# Fitting an antibody to a Roadblock/LAMTOR2 domain

A glutamate sits on a strand of this Roadblock/LAMTOR2 domain-containing protein, its negative charge right beside a phenylalanine ring. Our binder, an antibody Fv, covers this pair and the neighbouring loops and helices.

Target: MRETLIDFNDRLKRGVERVPGAVGGSLVGLDGIEIASYDTGEIDTAVMDAELASALSSALRSSNGMGAGRVQELILTSDGMTAVARTIGSEFFVCVLLRGDYSLGLARIEALRMGKEFEDSLI

Starting binder: VH: QVQLQQSGPGLVKPSGTLSLTCAVSGASIEGYVGYSWVRQSPGRGLEWIGGILGDGRANYSPSLKSRVTMSVDQPKNQFSLHLTSVTAADTAVYYCARHEFGFDYWGQGTLVTVSS VL: DIQLTQSPSSLSVSVGDRVTITCRASQAINKLLAWYQQKPGKAPKLLLYAVSRLASGVPSRFSGSGSGTDFTLTISSLQPEDFATYYCQHRNKYYFFGGGTKVEIK

All structures and binding outcomes here are computed predictions, not measurements. Numbering runs sequentially along each chain. Binder residues are marked heavy or light, and all others belong to the target. Each mutant is compared with the parent sequence, the best design up to that point.

## Mutant 1

Heavy Gly34 (CDR-H1) and heavy Asp55 (CDR-H2) make no lasting target contact. What affinity change is expected from heavy Gly34 to Leu with heavy Asp55 to Ser?

Prediction: An increase, and both swaps enter the parent sequence. Neither new residue holds the target, but heavy Arg57 gains a hydrogen bond to the Ile123 backbone, and light Lys93 settles against Leu122 and Ile123. The benefit seems indirect and could come from either swap.

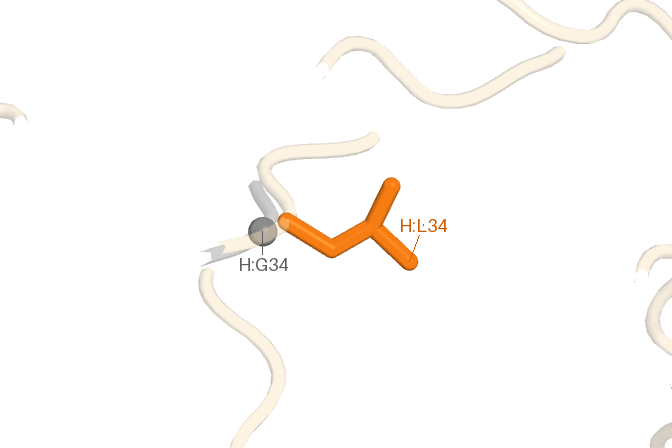
Heavy Gly34 to Leu, with the old residue gray and the new one orange; target residues, blue in close-ups, are too distant to draw. The close-ups each come from a single predicted structure, whose polar contacts are dashed; the text counts only contacts that most of the models share.

## Mutant 2

Heavy Phe103 (CDR-H3) has no regular contact with the target. Does heavy Phe103 to Ala make the binder stickier?

Prediction: Yes, stickier, and the swap is kept. Heavy His99 gains a backbone hydrogen bond to Ser90, while heavy Phe101 leaves Leu30 for Gly29 and Phe92. Removing the bulky ring may let the loop reseat.

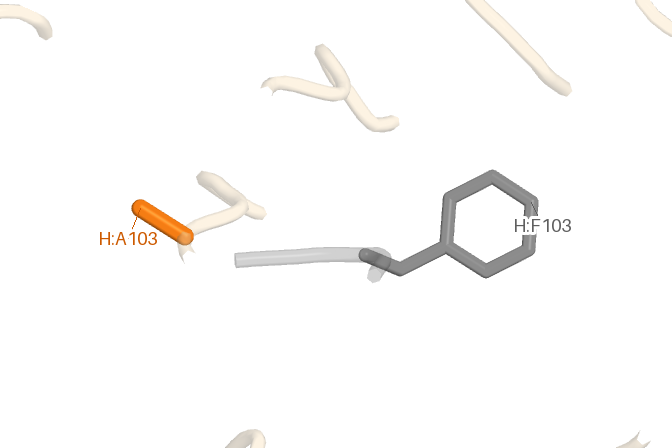
Heavy Phe103 to Ala, with the old binder laid onto the new pose and no target residue near enough to draw.

## Mutant 3

Heavy His99 (CDR-H3) has that bond to Ser90, while light Tyr95 (CDR-L3) holds no target residue. If built, would heavy His99 to Arg with light Tyr95 to Val outbind the parent sequence?

Prediction: Probably not; they'd be even, so neither is adopted. Heavy Arg99 loses the bond and only grazes Ser90 and Glu91, forming no salt bridge. Light Val95 also stays clear of the target.

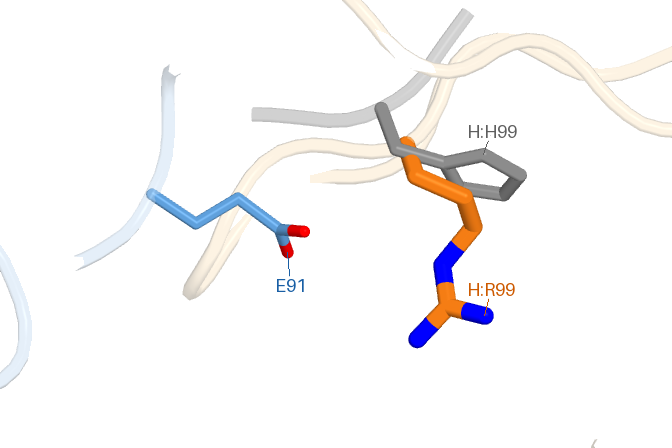
Heavy His99 to Arg, shown with target Glu91.

## Mutant 4

Heavy Asn59 (CDR-H2) hydrogen-bonds to the Ile123 backbone. Is heavy Asn59 to Trp a stronger or weaker binder?

Prediction: Much weaker, and it is dropped. The ring rests against Ile123, but the hydrogen bond disappears, as do light Lys93's contacts with Leu122 and Ile123. The target's C-terminal end seems to suit a small polar partner.

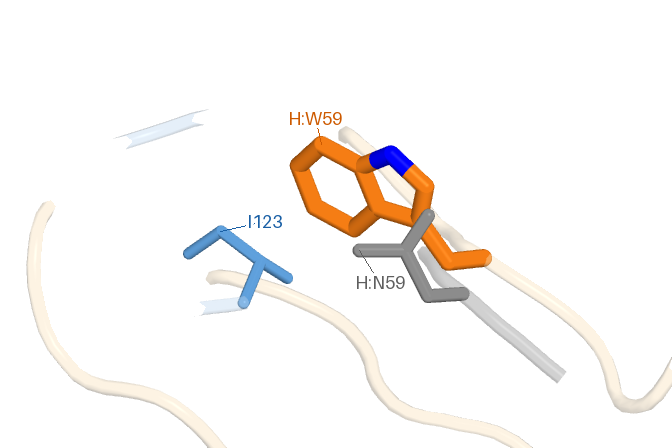
Heavy Asn59 to Trp, shown with target Ile123.

## Mutant 5

Heavy Arg57 (CDR-H2) forms a salt bridge with Glu119. Light Lys93 (CDR-L3) lies against Leu122 and Ile123 and bonds backbone to backbone with Ser121. How should affinity respond to heavy Arg57 to Lys with light Lys93 to Ile?

Prediction: A large decrease; both are rejected. Heavy Lys57 bridges Glu119 and Asp120. Light Ile93 keeps the backbone bond but now meets Glu3 and Ile6, and the pose shifts. A branched, uncharged side chain may fit poorly here, though the swaps are not separated.

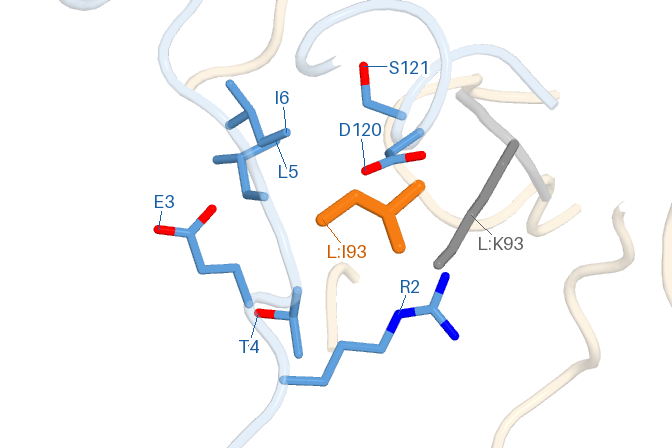
Light Lys93 to Ile, with target residues including Glu3, Ile6 and Ser121.

## Mutant 6

Heavy His99 still has its backbone bond to Ser90. Does heavy His99 to Arg alone make the binder stickier?

Prediction: No, about equally sticky, so the parent sequence stands. Again the arginine merely brushes Ser90 and Glu91. Placing opposite charges near each other does not guarantee that they pair.

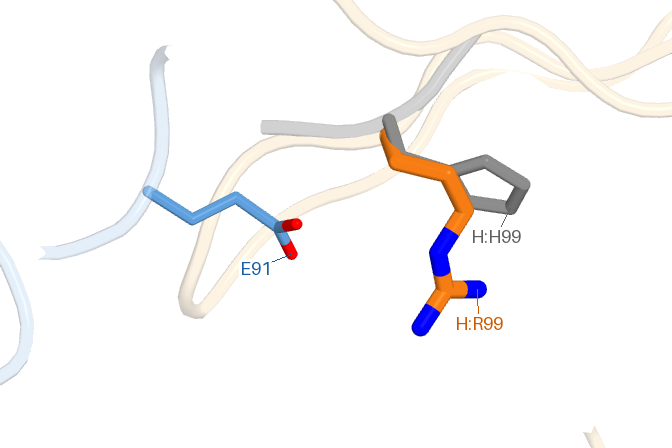
The single swap heavy His99 to Arg, with target Glu91.

## Mutant 7

Heavy Phe101 (CDR-H3) covers Gly29, Asp31, Ile35, Glu91 and Phe92. Light Arg91 (CDR-L3) bridges Glu91, leans on Phe92 and hydrogen-bonds to the Leu122 backbone. Would heavy Phe101 to His with light Arg91 to Lys beat the parent sequence at binding?

Prediction: Probably not; it would fall short, and is set aside. Heavy His101 touches Leu30, Asp31 and Glu91 but misses Ile35 and Phe92. Light Lys91 only skims Leu122. Histidine's greater polarity could be responsible, as could losing arginine's flat, multiply bonding tip.

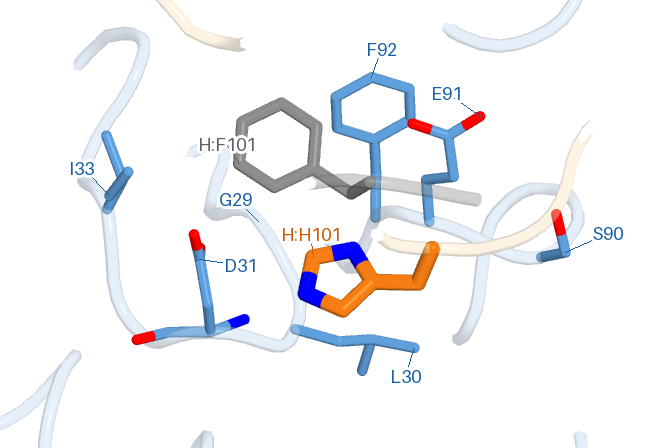
Heavy Phe101 to His, with target residues including Leu30, Asp31, Glu91 and Phe92.

## Mutant 8

Heavy Arg57 pairs with Glu119, and light Tyr94 (CDR-L3) grazes Met1. Does heavy Arg57 to Ser with light Tyr94 to Arg bind more strongly or more weakly?

Prediction: Neither, about on par, so nothing carries forward. Both new residues lack lasting contacts, while light Lys93 gains a hydrogen bond to the Asp120 backbone. The Glu119 bridge appears dispensable, unless other changes compensate.

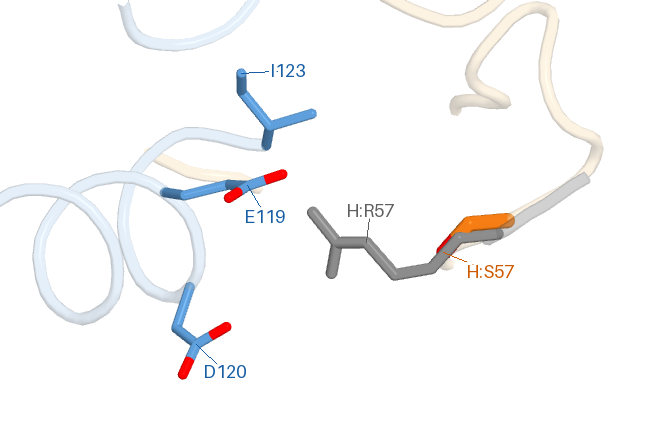
Heavy Arg57 to Ser, with target Glu119, Asp120 and Ile123.

## Mutant 9

Heavy Gly31 (CDR-H1) sits clear of the target. What affinity change is expected from heavy Gly31 to Asp?

Prediction: None to speak of, and glycine stays. The aspartate finds no partner either, which probably explains why its charge is tolerated.

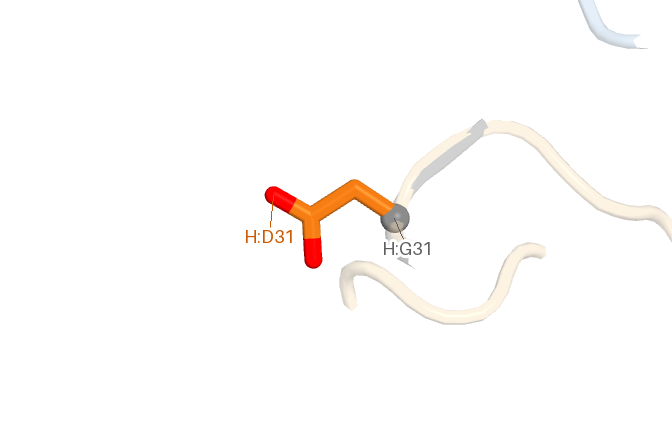
Heavy Gly31 to Asp, with no target residue within drawing distance.

## Mutant 10

Light Arg91 engages Glu91, Phe92 and Leu122. Light Ala28 (CDR-L1) brushes Thr4, and light Asn92 (CDR-L3) brushes Glu3, Ser121 and Leu122. Do light Ala28 to Ser, Arg91 to Leu and Asn92 to His together make the binder stickier?

Prediction: No, far less sticky, and all are discarded. No reliable pose emerges, so the new contacts are unknown. Leucine cannot form a salt bridge, making it a plausible but unproven cause.

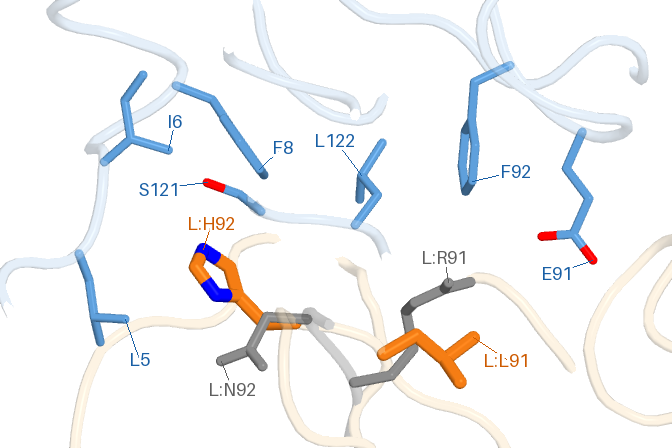
Light Asn92 to His and Arg91 to Leu, with target residues including Glu91, Phe92 and Leu122.

## Mutant 11

Heavy Val33 (CDR-H1) skims Ser90, heavy Leu53 (CDR-H2) rests on Ile123, and light Leu32 (CDR-L1) nestles against Ile35 and Phe92. Would heavy Val33 to Glu, heavy Leu53 to Phe and light Leu32 to Glu together outbind the parent sequence?

Prediction: Probably not; it would fall far short, and is dropped. Its placement on the target is uncertain. Adding acids against an acidic site, one at a hydrophobic patch, may be costly, though the larger ring could contribute too.

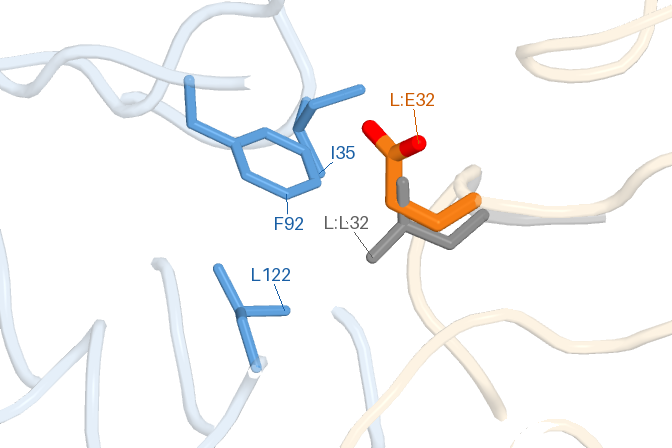
Light Leu32 to Glu, laid onto the earlier design's pose, with target Ile35, Phe92 and Leu122.

## Mutant 12

Heavy His99 bonds to Ser90, while heavy Asp104 (CDR-H3) and light Tyr95 lack lasting contacts. Do heavy His99 to Arg, heavy Asp104 to Ala and light Tyr95 to Val give a stronger or weaker binder?

Prediction: Stronger, and all three join the parent sequence. Heavy Arg99 now lies against Glu91 and forms a salt bridge. Only heavy Ala104 distinguishes this from mutant 3, so it makes the difference in this background. The aspartate may have been drawing the arginine away from the target.

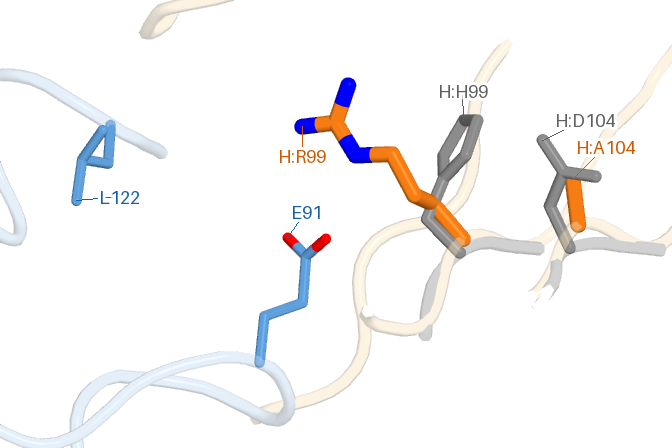
Heavy His99 to Arg and Asp104 to Ala, with target Glu91 and Leu122.

## Mutant 13

Heavy Leu34 grazes Ile123, light Lys31 (CDR-L1) grazes Glu34 and Ile35, and framework light Tyr49 hydrogen-bonds to Asp31. How should affinity respond to heavy Leu34 to Tyr, light Lys31 to His and light Tyr49 to Trp?

Prediction: A large decrease; none is kept. The new rings meet Ile123, Ile35 and Asp31 respectively, but the Asp31 hydrogen bond vanishes and heavy Phe101 leaves Ile35. Crowding, the missing hydroxyl or reduced positive charge could each matter.

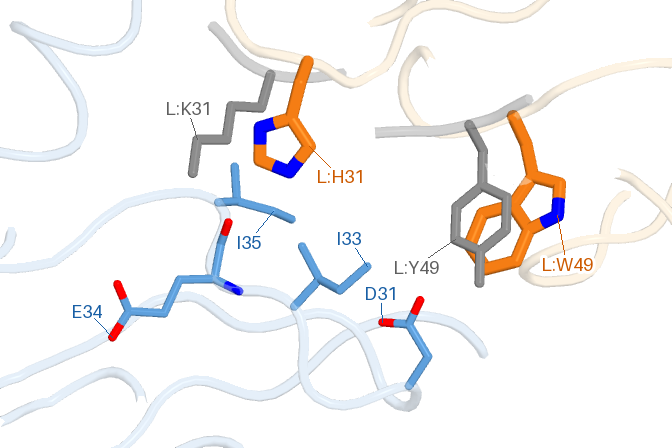
Light Lys31 to His and Tyr49 to Trp, with target Asp31, Ile33, Glu34 and Ile35.

## Mutant 14

Heavy Tyr32 (CDR-H1) lies along Arg70, Gly89 and Ser90, bonding backbone to backbone with Ser90. Heavy Glu100 (CDR-H3) brushes Glu91. Does heavy Tyr32 to Val with heavy Glu100 to Leu make the binder stickier?

Prediction: No, less sticky, so the parent sequence stays. Heavy Val32 keeps the same partners, heavy Leu100 skims Ser90 and Glu91, and heavy Arg99 fits less snugly against Glu91. These small differences do not fully explain the loss.

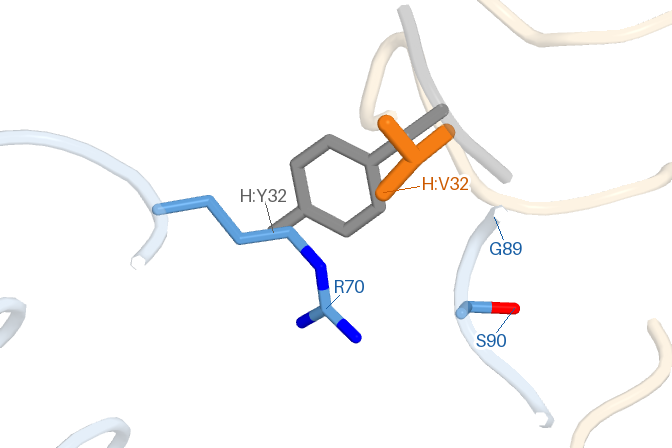
Heavy Tyr32 to Val, with target Arg70, Gly89 and Ser90.

## What this target wants

The best design is mutant 12, predicted to bind far better than the start, with a confidently modelled interface. It carries heavy Leu34, Ser55, Arg99, Ala103 and Ala104, plus light Val95.

Final binder: VH: QVQLQQSGPGLVKPSGTLSLTCAVSGASIEGYVLYSWVRQSPGRGLEWIGGILGSGRANYSPSLKSRVTMSVDQPKNQFSLHLTSVTAADTAVYYCARREFGAAYWGQGTLVTVSS VL: DIQLTQSPSSLSVSVGDRVTITCRASQAINKLLAWYQQKPGKAPKLLLYAVSRLASGVPSRFSGSGSGTDFTLTISSLQPEDFATYYCQHRNKYVFFGGGTKVEIK

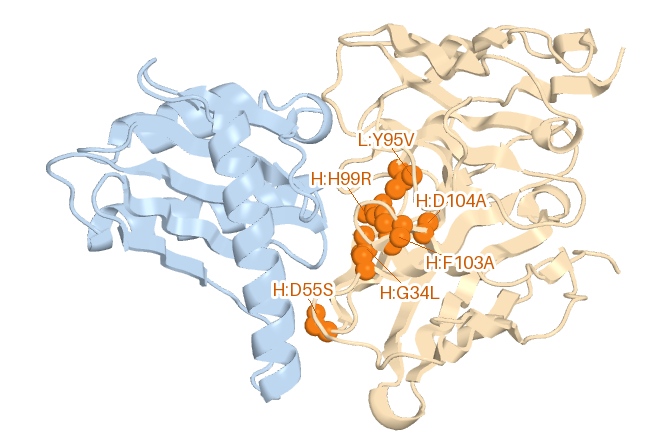
The final complex, with the target pale blue, the binder pale orange and side chains that differ from the start as orange spheres.

The predictions favor arginines at light 91 and heavy 99 to pair with target Glu91, with alanines at heavy 103 and 104 supporting the loop. Target Ile35 and Phe92 suit hydrophobic partners, heavy Phe101 and light Leu32. Target Asp31 takes a hydrogen bond from light Tyr49 and a salt bridge from light Arg53, while heavy Tyr32 covers the Ser90 loop. Around target Ile123, the favored designs keep small, polar heavy Asn59, nonpolar heavy Leu53 and long, charged light Lys93.

Avoid tryptophan at heavy 59. On the less certain evidence of combined swaps, also avoid replacing light Arg91, putting acid against the hydrophobic patch, or crowding the interface with larger rings.